The binder covers a surface of strands and loops, with a helix at one edge, where arginines and lysines lie among aromatic side chains. This surface belongs to a SpoVG family protein from Oscillospiraceae, and the binder is a helical minibinder of 88 residues.

Target sequence: MKFRKINVHPLRGADPRLRAVANILTADGYAINGIRVYEDKGKMYVRFPIVHSEARAWKAGRAANFAFTPCTHAARREIEGAILEAYKMKTGNVAGFEQRSVQ

Starting binder sequence: SEERRRREEEARRRSARLALRLARIHLGIEEGRPVSPRVRRLLDEAGRIIEESPDPAREVRRLLERNRDKIEGRVVADLEDIIEALEA

Predicted complex (target, then binder):
């Protein structure tokens, strides 16, 4: 997947581990929203968005319904790397562009 | 009603089961890539908890917290996705 732009929006919420929300604009003309960026004791990771339906049958919050998720090991590494790179550039944290603890 | 609650609980376990399968795909286990013995044991135990525990969200959360400092962030993310499915 080729990325045209990755936007990172730092935040402070109830969960102290949650550091930002990101979206991706793909070169093919799609937007992926609601990607969450976490930091826990220096260890960075990404959680992919889930879909919450407004329909009553869906209102039970069925998390199995991932709105976007990589379906291979390589795809996960690629998109995680891109998002975390964008996060580090946005926040001024430049300690290693390849997340050494994520290998 | 009790039947609605039971159906919602079954749906949450089904969702968590799918999240666990996705975790194995993300980590390359389905492709035959090696994972640490600890991570393999954690995923196997999470699977057992999803199927057998009367309170699976609480038990997977306890499993994660006992091991959080000993696993990489993407494994933490995978376990948190399972917990979110169980708590939905």
């Amino acid at each position: 997947m080729k990325f045209r732009k990755i936007n990172v929006h730092p935040l402070r919420g109830a969960d102290p581990r949650l550091r930002a929300v990101a979206n991706i604009l793909t070169a093919d003309g799609y937007a992926i929203n609601g990607i969450r960026v976490y930091e826990d004791k220096g260890k960075m990771y990404v959680r992919f968005p889930i879909v919450h339906s407004e329909a009553r049958a869906w209102k039970a919050g069925r998390a199995a319904n991932f709105a976007f998720t990589p379906c291979t090991h390589a795809a996960r590494r690629e998109i995680e790397g891109a998002i975390l790179e964008a996060y580090k550039m946005k926040t001024g944290n430049v300690a290693g562009f390849e997340q050494r603890s994520v290998q | 009603s009790e039947e609605r609650r039971r159906r919602e609980e079954e749906a949450r376990r089904r969702s968590a089961r799918l999240a666990l399968r996705l975790a194995r795909i993300h980590l390359g286990i389905e492709e035959g890539r090696p994972v640490s013995p600890r991570v393999r044991r954690l995923l196997d135990e999470a699977g057992r908890i999803i199927e057998e525990s009367p309170d699976p969200a609480r038990e997977v959360r306890r499993l994660l917290e006992r091991n959080r400092d000993k696993i990489e962030g993407r494994v933490v993310a995978d376990l948190e996705d399972i917990i979110e499915a169980l708590e939905a």

Structures and outcomes alike come from computation, with nothing measured at the bench. Each candidate makes one mutation in the template, the best binder so far, and is compared with it.

What does L27Y do, placing an aromatic ring in the binder's first helix?

Prediction: Computed binding goes down sharply. Leu27 only grazes target His73 and Arg76, and tyrosine just brushes His73. Next door, binder His26 stops packing against target Pro70, although binder Glu80 gains a salt bridge to target Arg17. The damage may be indirect, through the seating of the helix.

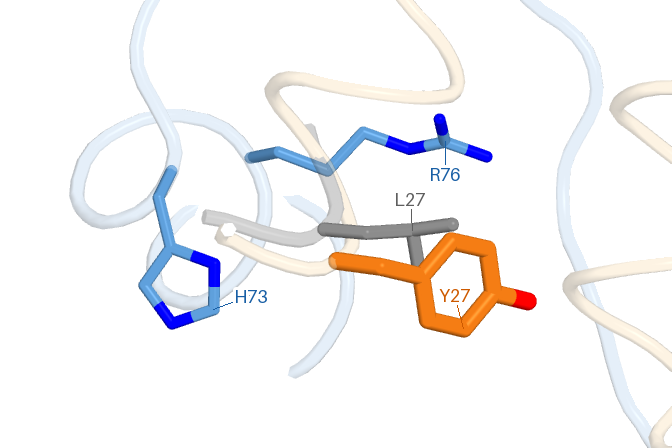
L27Y beside target His73 and Arg76, with the old side chain gray, the new one orange and target residues blue. Here and below, any dashes link polar atoms that lie close in one sampled model; the discussion ignores those that don't recur across predictions.

How does the same ring fare one position earlier, in H26Y?

Prediction: Computed binding falls steeply. Like histidine, tyrosine hydrogen-bonds to target Thr69 and the Pro70 backbone, and rests against Pro70 and Arg76. However, its backbone hydrogen bond to target His73 disappears, as do the contacts of binder Glu31 with His73 and binder Leu22 with Thr69. The larger ring probably crowds this site.

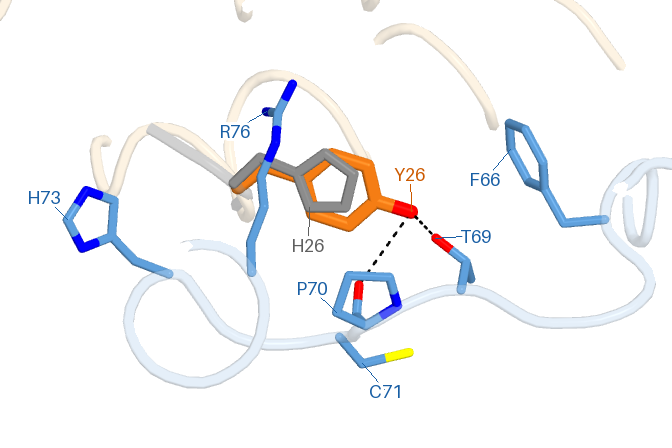
H26Y with target Thr69, Pro70, His73 and Arg76.

What about E80V, in the binder's fourth helix?

Prediction: Computed binding goes down. Binder Glu80 lies against target Tyr45 and Arg47, hydrogen-bonds to both and forms a salt bridge with the arginine. Valine, short and nonpolar, keeps only the packing against Arg47, and binder Glu84 loses its salt bridge to target Arg36. The missing polar contacts are the likely cost.

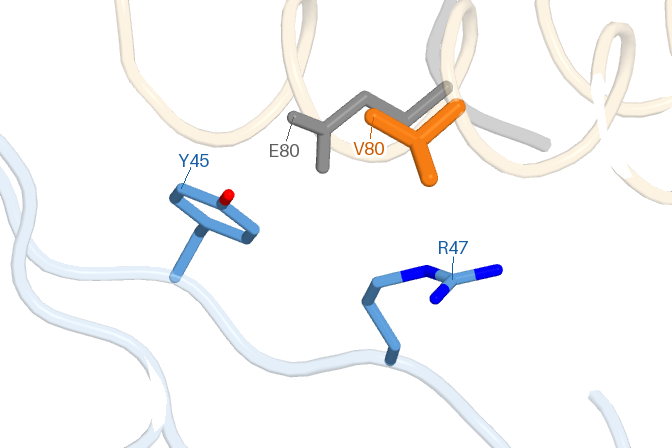
E80V with target Tyr45 and Arg47.

Does a small polar side chain, introduced by L27N, change the picture in the first helix?

Prediction: There is a large drop in computed binding. Asparagine, like leucine, hardly reaches the target. Binder His26 again comes off target Pro70, despite a new hydrogen bond to target Arg76. Bulk alone cannot explain both mutations at position 27, so leucine's shape and preference for helices may matter.

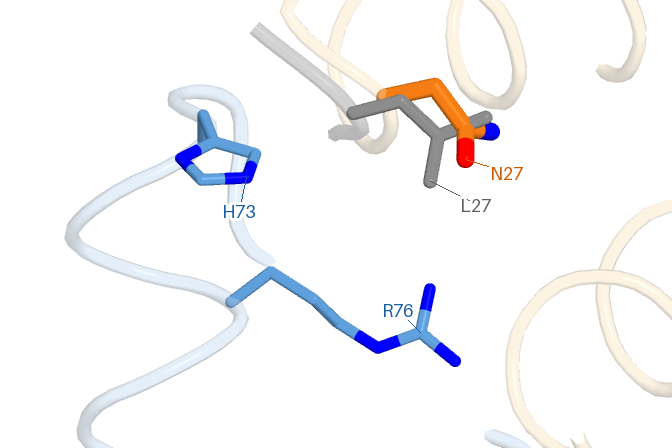
L27N with target His73 and Arg76.

What follows when R33K exchanges one positive residue for another in a binder loop?

Prediction: Computed binding holds about level. Lysine lies against target His73 as arginine does, suggesting that either long side chain can supply this contact. The template keeps Arg33.

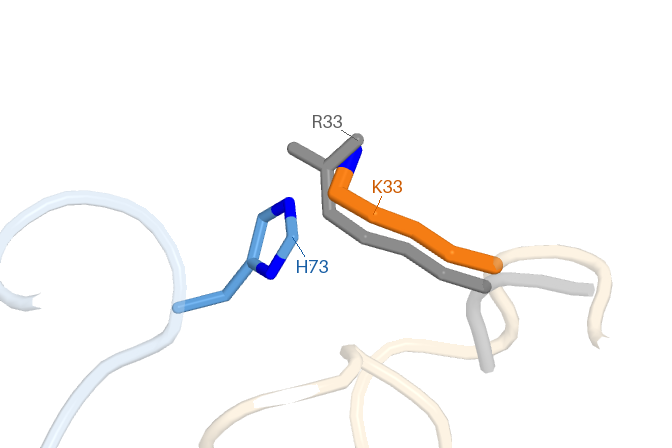
R33K with target His73.

And if E80Q turns an acid of the fourth helix into an amide?

Prediction: This candidate sends computed binding down. Glutamine preserves the hydrogen bonds and packing with target Tyr45 and Arg47, and only the salt bridge to Arg47 goes. Because the side chains are so alike in shape, the comparison points to the negative charge itself as valuable.

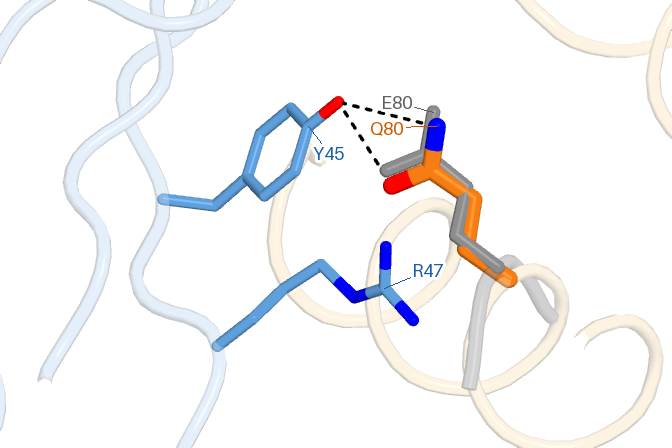
E80Q with target Tyr45 and Arg47.

One turn along that helix, what is the effect of E84V?

Prediction: Computed binding declines. Binder Glu84 forms salt bridges with target Arg36 and Arg47 and leans on Ile50, whereas valine only skims the surface. A new backbone hydrogen bond from binder Asp69 to target Lys43 does not make up the difference. These arginines seem to favor an acid that can reach them.

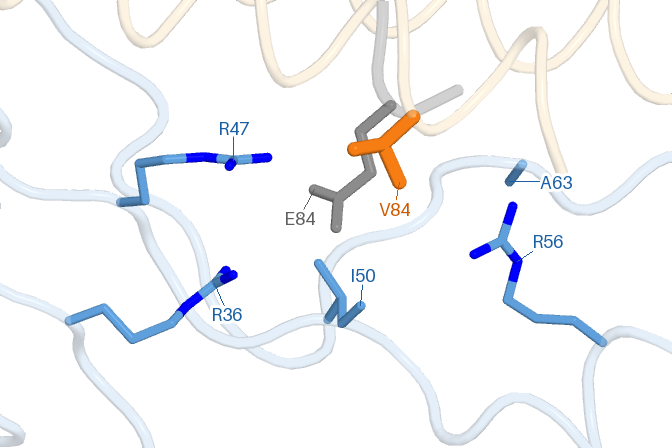
E84V with target Arg36, Arg47 and Ile50.

What happens when A88E adds an acid at the binder's C-terminus?

Prediction: Computed binding is essentially unchanged. Alanine has no steady partner, while glutamate pairs with target Lys59. Binder Leu18 also meets target Ala63, and binder Glu31 loses its hydrogen bond to target His73. A salt bridge at a presumably mobile chain end may be worth little, and the mutation is not kept.

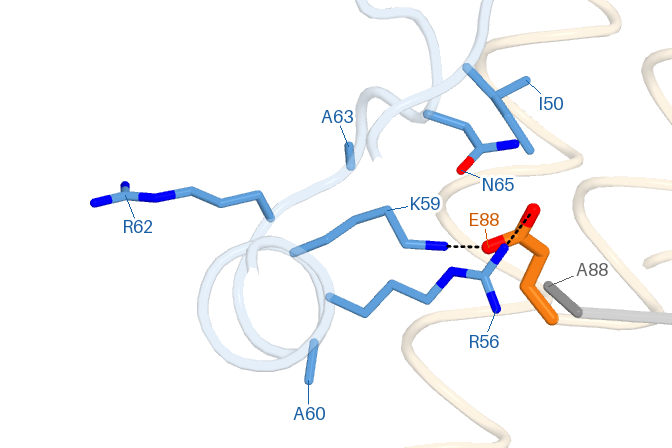
A88E with target Arg56, Lys59, Arg62 and Ala63.

How does the loop before the binder's fourth helix respond to R68P?

Prediction: Down goes computed binding. Arg68 forms a salt bridge with target Asp40, though it also sits near the like charge of target Arg17. Proline gives up that bridge, rests against target Lys41 and retains a backbone hydrogen bond to target Lys43. Binder Asp69, Ile71 and Glu80 lose polar links to target Lys41, Lys43 and Tyr45, respectively. Either the lost bridge or a reshaped loop could be responsible.

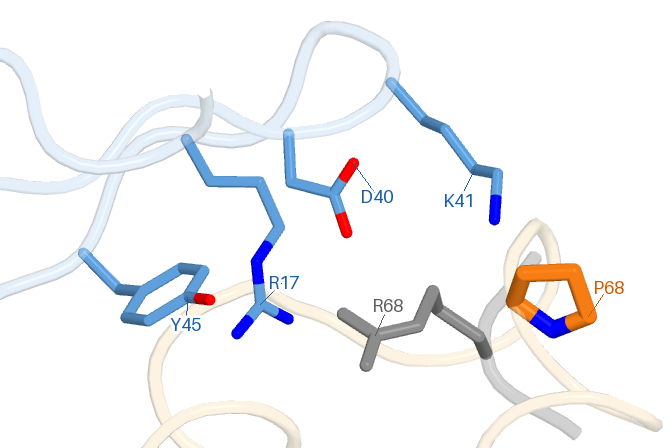
R68P with target Arg17, Asp40, Lys41 and Tyr45.

What if R74G removes a side chain from the fourth helix altogether?

Prediction: Computed binding barely moves. Binder Arg74 packs against target Arg76 and pairs with the target's own Glu80, but brings positive charge close to Arg76 and Arg77. Glycine keeps only the backbone hydrogen bond to Arg76, while binder Ser15 and His26 gain hydrogen bonds. Lost contacts and relieved repulsion may roughly cancel. The template stays as it is.

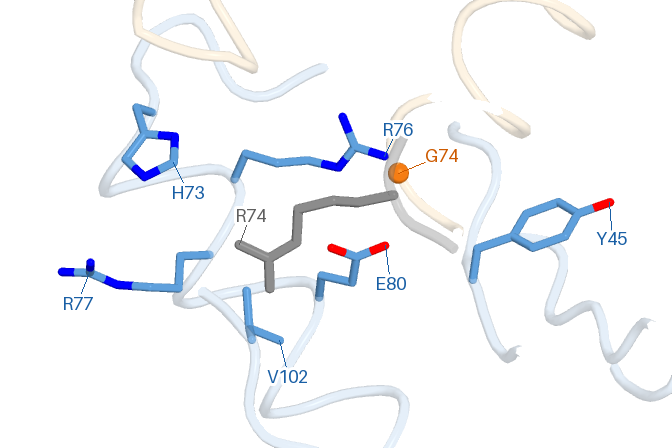
R74G with target His73, Arg76, Arg77 and Glu80.

Back in the preceding loop, what does D69P bring?

Prediction: Computed binding stays about the same. Binder Asp69 gives up its salt bridge to target Lys41, and proline merely brushes target Lys43. That bridge looks dispensable, so its loss alone is unlikely to explain R68P. Asp69 remains in the template.

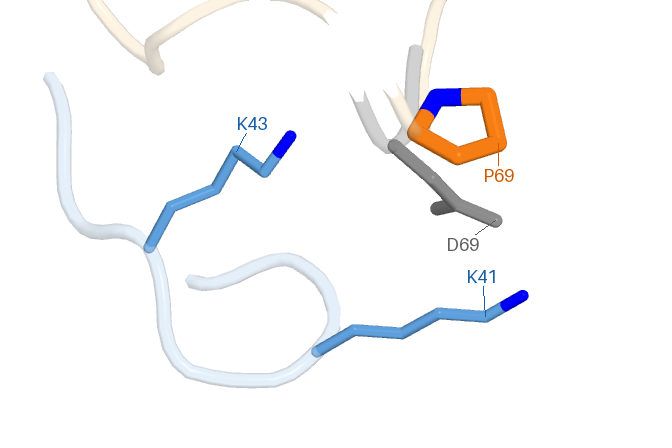
D69P with target Lys41 and Lys43.

Where does H26M lead, replacing a ring in the first helix with a flexible chain?

Prediction: There is little change in computed binding. Methionine loses the hydrogen bonds to target Thr69 and Pro70, but keeps the packing against Pro70 and Arg76 and the backbone hydrogen bond to His73. Binder Ile25 lets go of target Cys71, and binder Glu31 of His73. Set beside H26Y, this suggests that fit and backbone position matter more than side-chain hydrogen bonds. The template retains histidine.

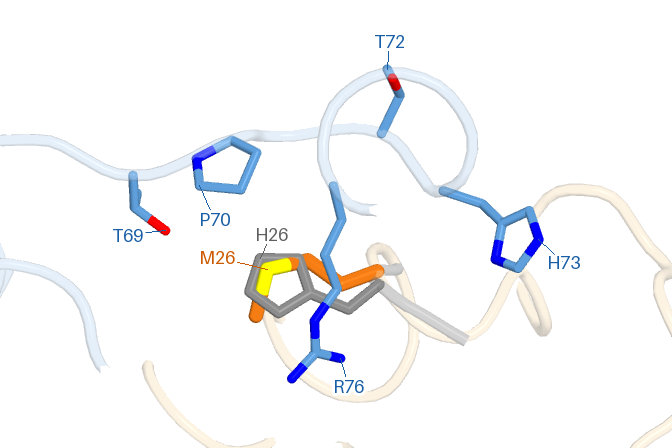
H26M with target Thr69, Pro70, His73 and Arg76.

What comes of E72N, which shortens and neutralizes a binder loop residue?

Prediction: Computed binding remains roughly where it is. Both side chains make only glancing contact with target Lys43, so there seems little to lose. Binder Arg74 gains packing against target Glu80, but the mutation is not carried forward.

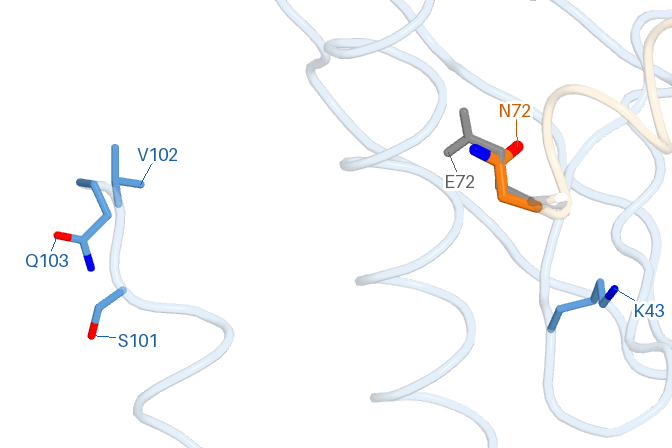
E72N with target Lys43, Ser101, Val102 and Gln103.

How does the first helix take an aromatic ring through L22Y?

Prediction: Computed binding goes up, and this candidate becomes the template. Leucine lies against target Phe66 and Thr69, and tyrosine keeps both while reaching Cys71. Its broad ring plausibly covers this patch more fully. Other contacts shift too: binder His26 meets target Phe48, binder Arg74 hydrogen-bonds to the backbone of target Val46, and binder Asp78 loses its salt bridge to target Arg76.

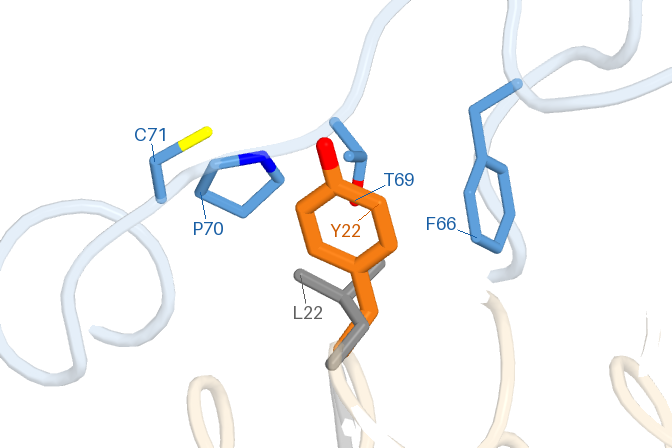
L22Y with target Phe66, Thr69, Pro70 and Cys71.

With Tyr22 in the binder, what does L27F do?

Prediction: Computed binding drops a long way. Phenylalanine, like leucine, scarcely contacts the target, and among several shifts binder His26 loses its packing against target Phe48. Direct contacts do not explain so large a loss. Since tyrosine, asparagine and phenylalanine all disturb His26, Leu27 may support the binder's local structure.

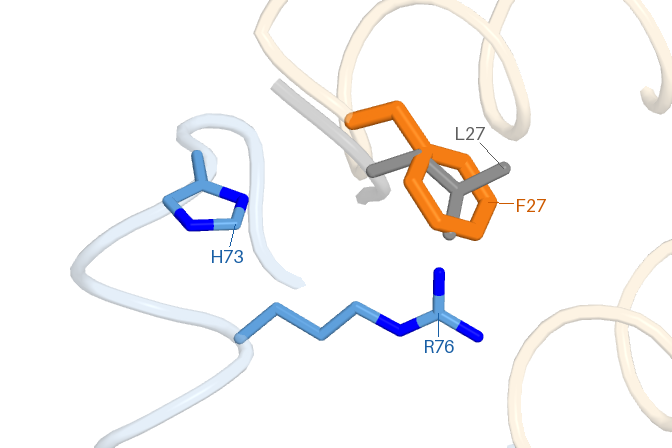
L27F with target His73 and Arg76.

What results when R74M puts a long, uncharged side chain in the fourth helix?

Prediction: Computed binding rises, and Met74 joins Tyr22 in the template. Arginine's links to target Glu80 and Val46 go, but methionine settles against target His73, Arg76 and Arg77. Binder Glu72 gains a salt bridge to Arg77, while binder Tyr22 slips off target Cys71. Glycine also removes the charge, without benefit on the earlier template, so the gain probably comes from relieving repulsion while still filling the space.

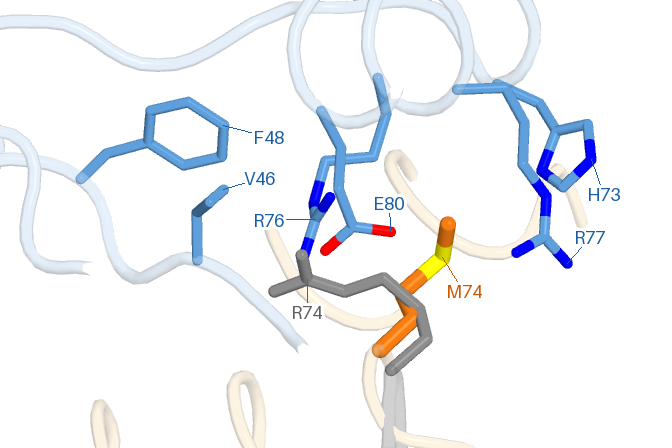
R74M with target Val46, His73, Arg76, Arg77 and Glu80.

How does an aromatic ring fare further along that helix, in E80F?

Prediction: Computed binding goes far down. Phenylalanine rests against target Arg17 and Arg47 and keeps the backbone hydrogen bond to Arg47, but forfeits the salt bridge and the contacts with target Tyr45. Binder Glu84 also comes away from target Ile50. As with valine and glutamine, the charge is gone, and bulk may deepen the loss.

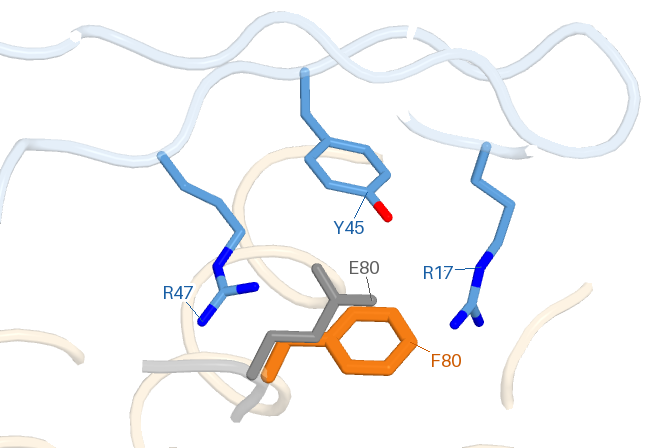
E80F with target Arg17, Tyr45 and Arg47.

The best design overall carries L22Y and R74M. Its computed binding is far above that of the starting binder, and its interface is predicted with confidence.

Final binder sequence: SEERRRREEEARRRSARLALRYARIHLGIEEGRPVSPRVRRLLDEAGRIIEESPDPAREVRRLLERNRDKIEGMVVADLEDIIEALEA

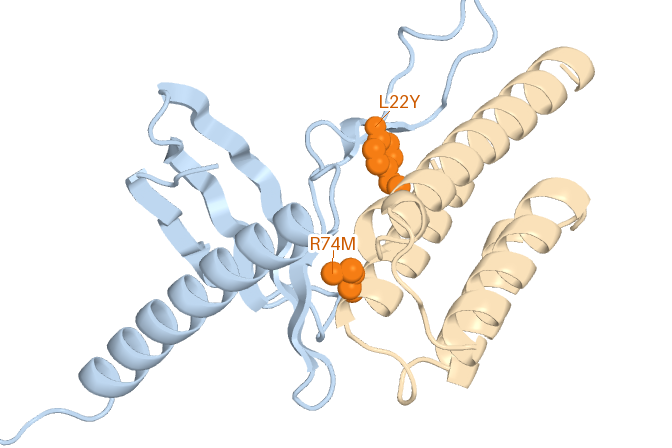
The whole final complex, with the target pale blue, the binder pale orange and the side chains from L22Y and R74M as orange spheres.

What, then, does this target want? The predictions favor acids at binder positions 80 and 84, facing target Arg47 and Arg36, with binder Glu80 also engaging target Tyr45. They favor tyrosine at position 22 over target Phe66 and Thr69, and an uncharged methionine at position 74 against target His73, Arg76 and Arg77. Position 26 accepts histidine or methionine against target Pro70, and arginine at position 68 pairs with target Asp40.

They argue against removing the acid at binder position 80 or 84, placing tyrosine at 26 or proline at 68, and replacing Leu27, however little it touches the target. Salt bridges also differ in worth: gaining one at position 88 or losing one at 69 leaves computed binding about level, whereas every mutation that breaks a bridge to target Arg47 brings it down.